Student: The target is the molybdopterin synthase sulfur carrier subunit from Galdieria. Its site mixes greasy side chains with charged groups and loop backbone. How does a nanobody cover the first without stranding the hydrogen-bonding groups of the others?

Target: MTTCCEVTILLFASAKEAMKCSRLQLVVSHSTCVRELVNQILPKEYPALTEFLKFSQIALNCEYIDKDSNHLLQQGDEIAIIVPVSGG

Starting nanobody: QVQLQESGGGLVQAGGSLRLSCVASGRIDNSFLFVWFRQAPGKERKFVAAILRSGTDYAESVKGRFTISRDNAKNTVHLQMNSLKPEDTAVYYCHSLDLREVEEYWGKGTQVTVSS

This is the structural model for those sequences.
């Protein structure tokens, strides 16, 4: 019945500061994979994340995943954008 | 409410080894990312190694020499540093991200000094 799923994007450090939030909710089709989310959907929906995504690692449900993964997203998935911490 | 405490630093001759520990207060689980950073005098803090669940990542300058590991039962993360070089001299910081509550924590650091 449902052809879409809702996923949560978790933002840390400078990405959180740039977006002014720690969480984003996003609706994607049930056929969307990690690669499409990272390389196409997020830069289009949230252009401010584009540069962070280049250097960040991605975790899906608390496990590292390649940004080029064809793993399909599911309802309730949590995707963390883990940016290098800029420190003093 | 996690507090991080590093230990295991010290003075070691080049070529030697050290094992750093980071003990977390409070309960941690596989939703916590742990990162080691280091900061040499007058330099910016730099990434060294990270562990999330069983996945690891390393800075190119330490790959093959350093190993990060975790023991969730003891709330501890380790950094095994082998084949140490003078350029590894720095204060080493433990950092943690709680990926579910979206919280960040830092330790106070432990000094590592590698003499030539």

Tutor: Edits can probe that balance. All structures and outcomes here come from computation, so real binding may differ. Numbering runs sequentially along each chain, not by an antibody scheme.

Student: Binder G55 in CDR2 grazes target Y64, and E101 in CDR3 grazes target R23. After G55E+E101V, does the binder attach better?

Tutor: No, it is predicted to attach less well, with no reliable placement on the target. Adding a carboxylate near target E63 or removing one near R23 could each be costly.

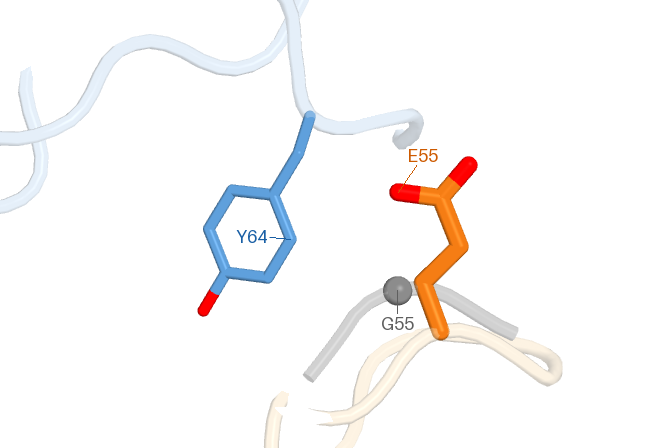
G55E near target Y64, with the old side chain gray, the new one orange and target residues blue. Only one of the repeated predictions is pictured each time, with dashes for its possible hydrogen bonds; the text goes by what most predictions agree on, which may be fewer bonds.

Student: In CDR2, L52 rests on target C62, E63 and Y64, while T56 has no stable contact. Does L52V+T56K change the hold?

Tutor: Yes, the predicted hold is far weaker, and the pose becomes uncertain. Valine may be too short to span that loop, though the lysine could share the blame.

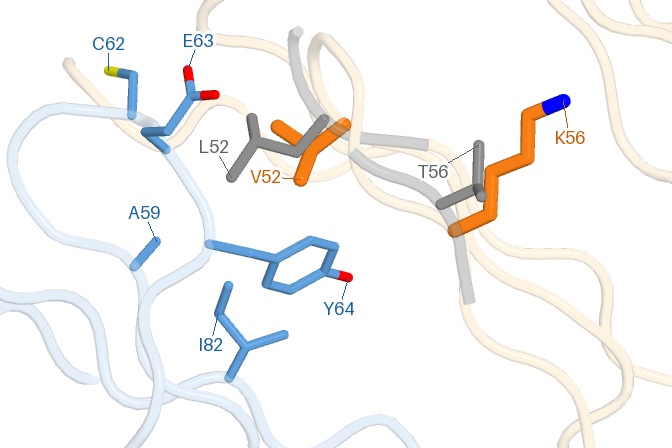
L52V+T56K with target A59, C62, E63, Y64 and I82.

Student: L33 in CDR1 lies against target I82, and G55 skims target Y64. Should L33K+G55P leave binding intact?

Tutor: Expect a large change for the worse, with no dependable pose. Lysine brings charge to a greasy spot, and proline restricts the loop's backbone; either might be responsible.

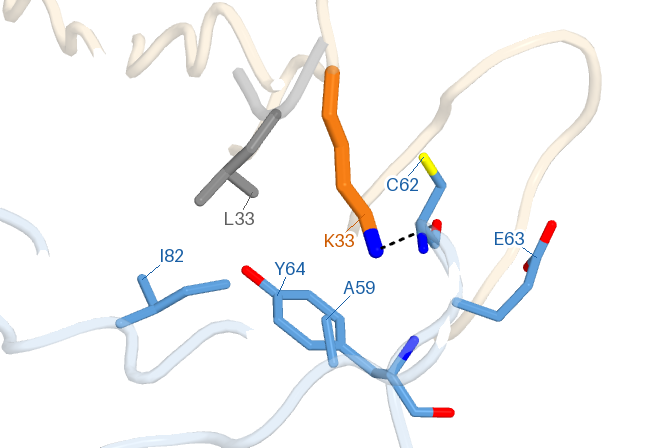
L33K with target A59, C62, E63, Y64 and I82.

Student: In CDR3, D98 brushes target F12, and V102 sits on target F12 and S22. Which way does D98S+V102R shift affinity?

Tutor: Predicted affinity drops sharply, and no clear arrangement emerges. Arginine may be too long here, or be repelled by target R23.

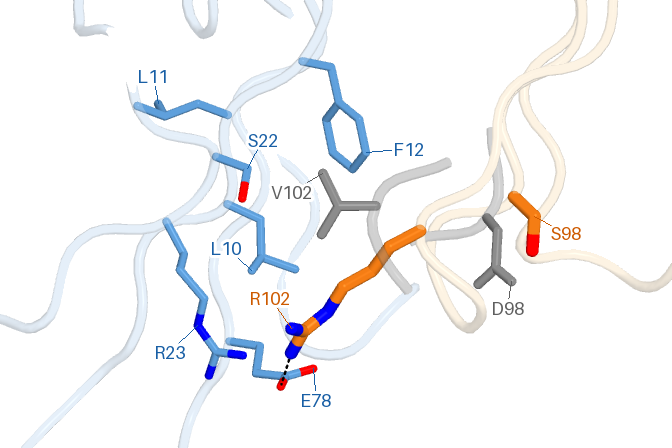
D98S+V102R with target L10, L11, F12, S22, R23 and E78.

Student: CDR2's A50 just reaches target Y64, and D57 hydrogen-bonds to target Q57. Keep or cut A50F+D57T?

Tutor: Cut; modelled binding worsens and the pose is doubtful. Phenylalanine may crowd the tyrosine, and threonine may not replace aspartate's bond.

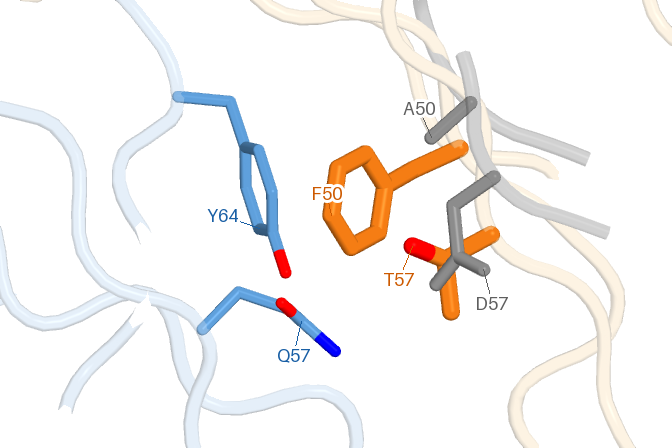
A50F+D57T with target Q57 and Y64.

Student: Binder R53 leans on target E63 and bonds to target N61's backbone, while binder E104 bonds to target A13's backbone. Briefly, R53I+E104I and binding?

Tutor: Greatly impaired, by prediction, with no trustworthy pose. Isoleucine's side chain can make neither bond, which may matter. The starting sequence remains the best design so far.

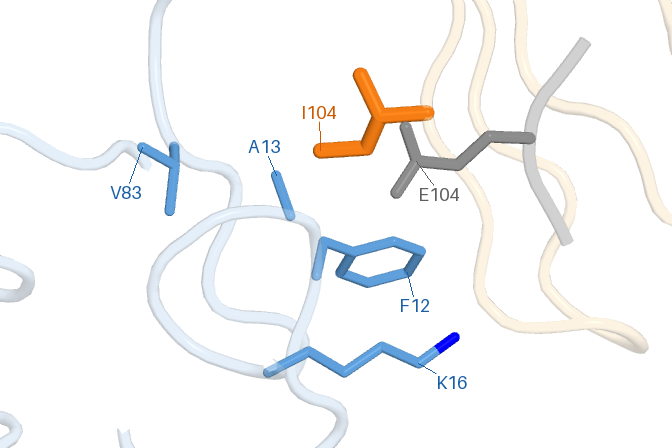
E104I with target F12, A13, K16 and V83.

Student: Again D98 brushes target F12, and V102 sits on target F12 and S22. After D98W+V102Q, does the binder attach better?

Tutor: Yes, it is predicted to attach far better, and this becomes the best design so far. Q102 lies against target L10, F12 and S22, and hydrogen-bonds to R23 and the backbones of L11 and S22. Binder L99 picks up target I82, while E104 loses its bond to target A13.

A neutral amide, able to donate and accept hydrogen bonds, plausibly suits this backbone-lined spot. W98 makes no lasting contact, but it could contribute indirectly.

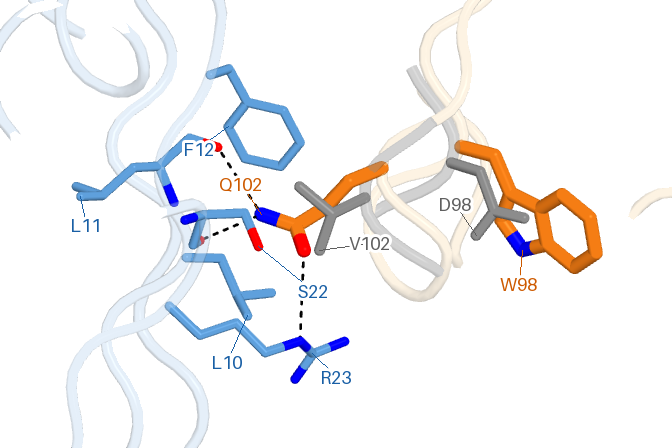
D98W+V102Q with target L10, L11, F12, S22 and R23.

Student: L52 covers target C62, E63 and Y64, and D57 now only grazes target Q57. Does L52G+D57V alter the hold?

Tutor: Yes, much of the predicted hold is lost. G52 hardly meets the loop, and L99 leaves target I82. Binder V57, L33 and A50 settle against target Y64, but apparently that cannot replace the leucine's bulk.

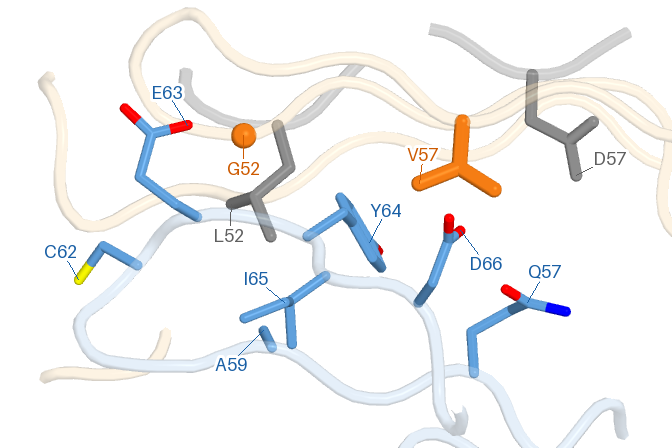
L52G+D57V with target Q57, A59, C62, E63, Y64, I65 and D66.

Student: CDR1's N30 skims target C62, and Q102 has its bonds to target L11, S22 and R23. Does N30W+Q102M leave binding intact?

Tutor: It is expected to be far worse, with no convincing pose. Methionine has roughly glutamine's reach without its amide, which fits the idea that those bonds matter. The bulky tryptophan might also interfere.

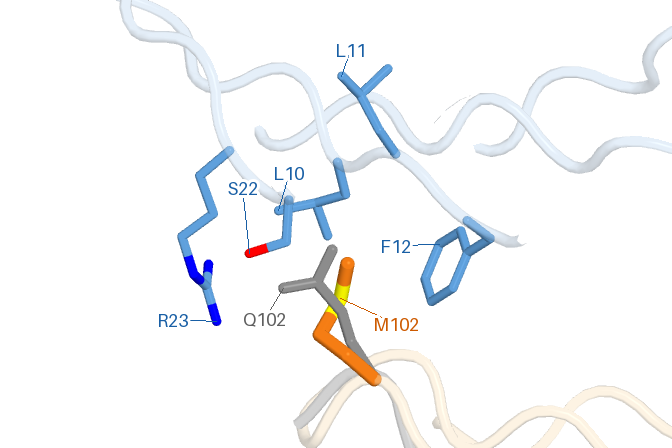
Q102M with target L10, L11, F12, S22 and R23.

Student: R53 now just rests on target E63, and G55 grazes target Y64. Which way does R53G+G55T move affinity?

Tutor: Upward, in the prediction, so both edits join the best design so far. G53 bonds backbone to backbone with target C62. T55 lies against target E63 and Y64, bonding to E63 through its own backbone and also to Y64's backbone. Binder S54 gains bonds to target E63 and A50 meets Y64, although L99 loses I82.

Glycine's flexibility and threonine's small polar side chain probably let the two loops draw together.

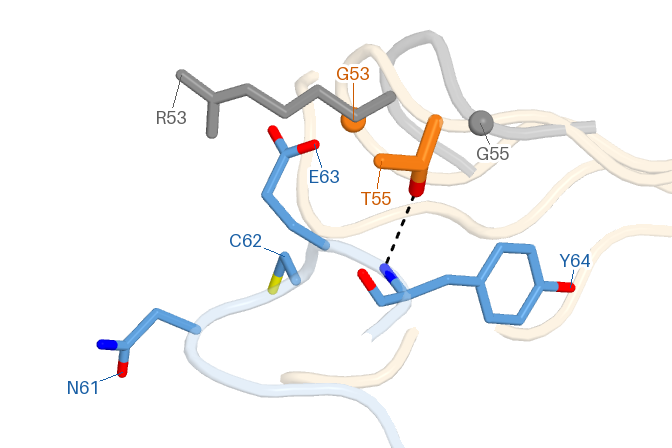
R53G+G55T with target N61, C62, E63 and Y64.

Student: L52 covers target C62, E63 and Y64, and CDR3's L99 covers target F12, C62 and A80. Your call on L52I+L99M?

Tutor: Cut; computed binding worsens. Both keep their partners, M99 adds target I82, and T55 gains a bond to target E63. The contacts don't explain the loss.

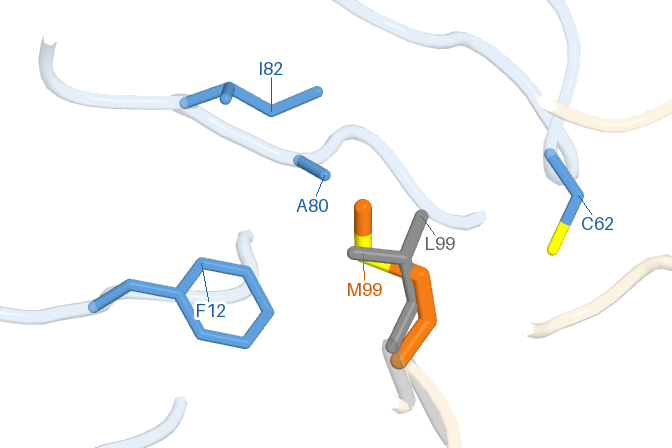
L99M with target F12, C62, A80 and I82.

Student: T55 packs against and bonds to target E63 and Y64, and CDR3's L97 touches target F12. What about T55E+L97V?

Tutor: Predicted binding is badly impaired. V97 still touches F12, but E55 keeps only its packing against Y64. Binder S54's bonds to E63 and A50's contact with Y64 vanish, despite some new packing elsewhere. Repulsion between binder E55 and target E63 is a likely cause.

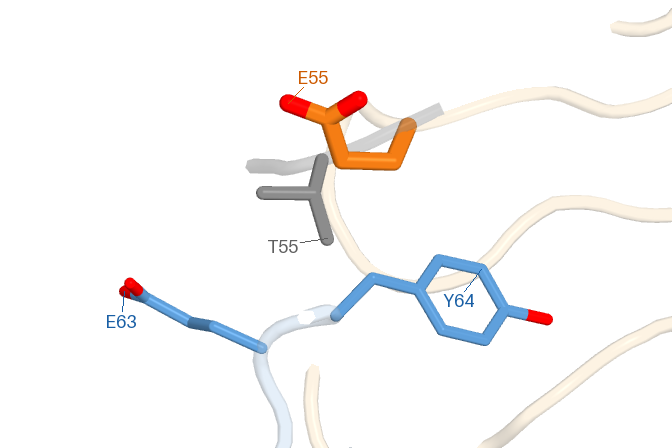
T55E with target E63 and Y64.

Student: L33 lies against target I82, and S54 bonds to target E63 through both backbone and side chain. After L33Q+S54H, does the binder attach better?

Tutor: Yes, it is predicted to attach better, and the best design so far takes both edits. Q33 trades I82 for packing and a hydrogen bond with target Y64, while L99 regains I82. H54 keeps the backbone bond to E63 and rests against it. Glutamine may suit the tyrosine's polar tip, but the credit can't be divided.

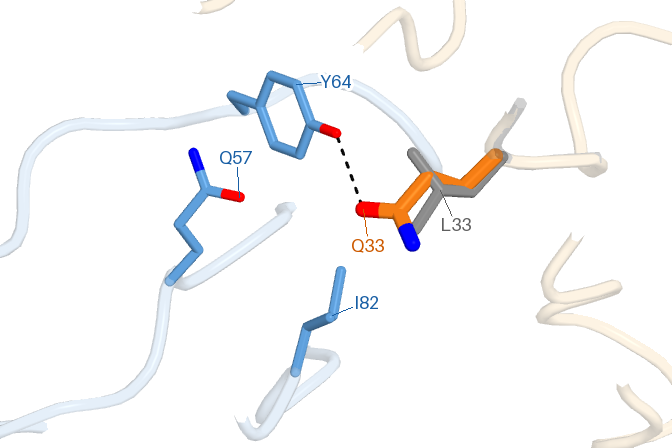
L33Q with target Q57, Y64 and I82.

Student: Q33 and T55 both bond to target Y64, and T55 also leans on target E63. Does reverting them, Q33L+T55G, change the hold?

Tutor: Yes, the modelled hold weakens. L33 returns to target I82, and G55 scarcely reaches the loop. G53's bond to target C62 and A50's contact with Y64 go too, suggesting that these loop contacts support one another.

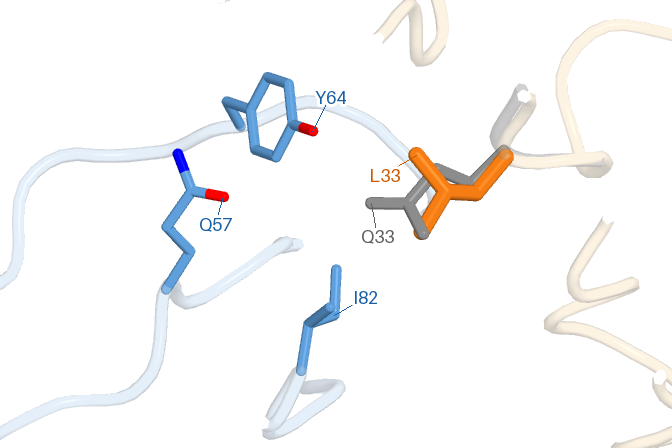
Q33L with target Q57, Y64 and I82.

Student: L52 now rests on target C62 and Y64, and the backbone of CDR3's R100 bonds to target R23. Does L52I+R100M leave binding intact?

Tutor: No, expect a change for the worse. I52 adds target E63, and M100 keeps the backbone bond and meets target E78. Binder Q33 reaches target I82, but L99 leaves it, and Q102 stops packing on S22. Both variants with I52 lose, so branching near the backbone may fit poorly, though neither isolates it.

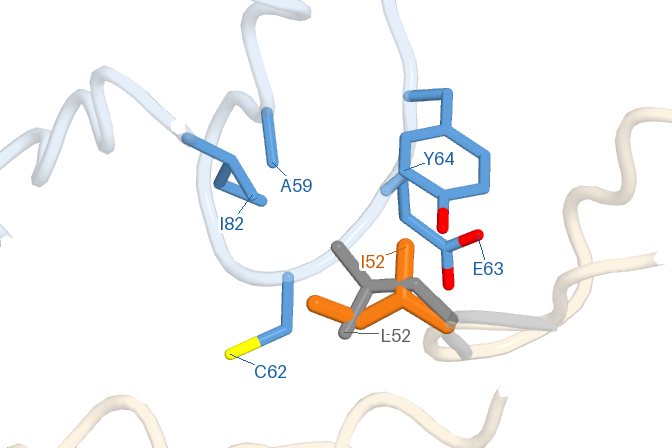
L52I with target A59, C62, E63, Y64 and I82.

Student: Q33 packs against and bonds to target Y64, which CDR2's I51 barely reaches. Which way does affinity go with Q33Y+I51V?

Tutor: Steeply downward, the prediction says. Y33 keeps both interactions with Y64 and adds target I82, while V51 has no lasting contact. However, A50 leaves target Y64, G53 loses its bond to C62, and H54 stops packing on E63. The larger ring may push CDR2 away, or V51 may reshape it.

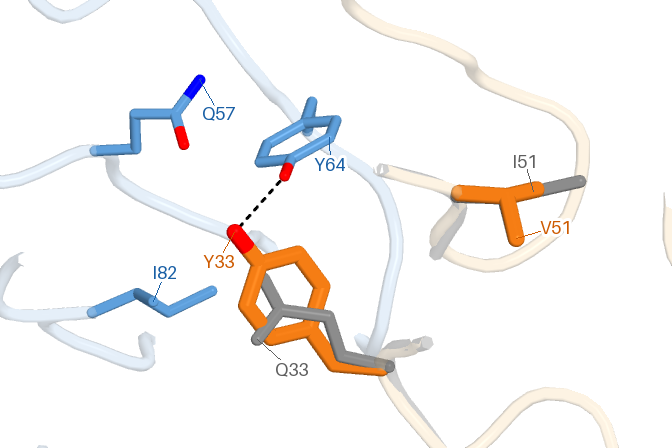
Q33Y+I51V with target Q57, Y64 and I82.

Student: Q33 bonds to target Y64, and binder D57 is again bonded to target Q57. Keep or cut Q33L+D57E?

Tutor: Cut; predicted binding is far worse. L33 touches target Y64 and I82, and E57 touches Y64, but both hydrogen bonds are gone. H54's packing on target E63 and L99's on I82 lapse as well. Extra packing seems a poor substitute for those polar pairings.

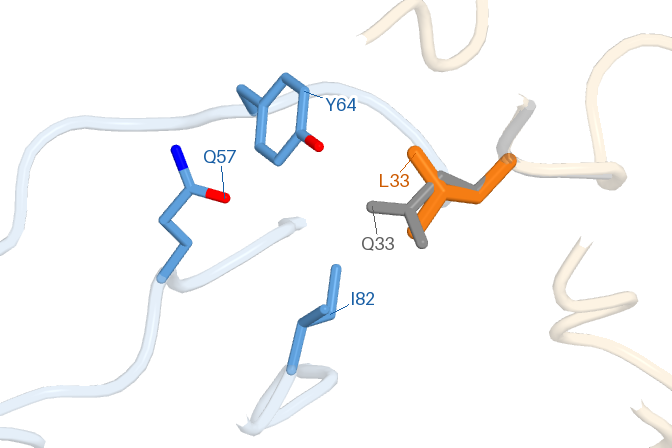
Q33L with target Q57, Y64 and I82.

Student: T55 rests on target E63 and Y64 and bonds to Y64's backbone, while D57 bonds to target Q57. In brief, T55A+D57Q?

Tutor: It strongly impairs modelled binding. The new glutamine still bonds to target Q57 and also touches Y64. A55 merely rests on Y64, while G53's bond to target C62 and H54's packing on E63 disappear. Threonine's hydroxyl may help secure this loop, though aspartate's size or charge could matter too.

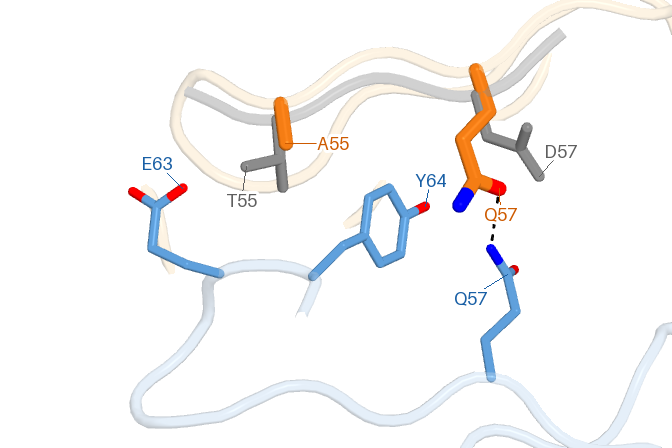
T55A+D57Q with target Q57, E63 and Y64.

Student: Which design comes out best overall?

Tutor: The one carrying L33Q+R53G+S54H+G55T+D98W+V102Q. It is predicted to bind far better than the start, with a confidently modelled interface.

Final nanobody: QVQLQESGGGLVQAGGSLRLSCVASGRIDNSFQFVWFRQAPGKERKFVAAILGHTTDYAESVKGRFTISRDNAKNTVHLQMNSLKPEDTAVYYCHSLWLREQEEYWGKGTQVTVSS

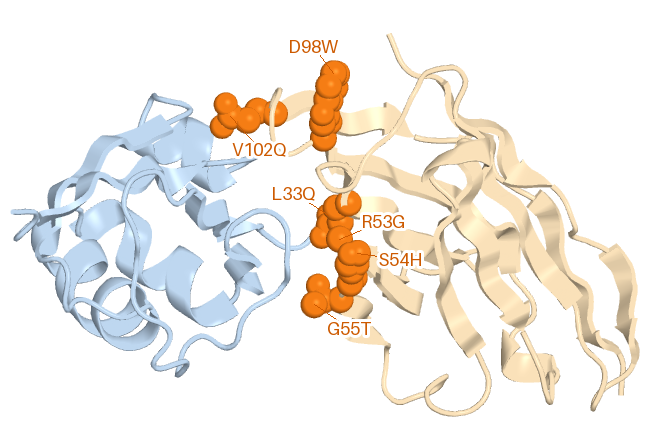
The final complex, with the target pale blue, the binder pale orange and side chains that differ from the start as orange spheres.

Student: So what does this target want from a binder?

Tutor: The predictions favor nonpolar cover flanked by well-placed hydrogen bonds. Binder L97 and L99 cover target F12, with L99 extending to C62, A80 and I82, and framework F37 and W106 meet target V85. Beside that patch, they favor a neutral amide at binder position 102 for target L11, S22 and R23.

Along target C62 to Y64, they favor leucine at binder position 52, glycine at 53, histidine at 54 and threonine at 55. Glutamine at 33 pairs with target Y64, and aspartate at 57 with target Q57.

Edits always come in pairs here, so individual preferences remain inferences. Still, the predictions argue against arginine or methionine at 102, shrinking or reshaping L52, glutamate or loss of the hydroxyl at 55, lysine or tyrosine at 33, and replacing D57. They also warn against adding packing at the cost of the hydrogen bonds along the target's loop.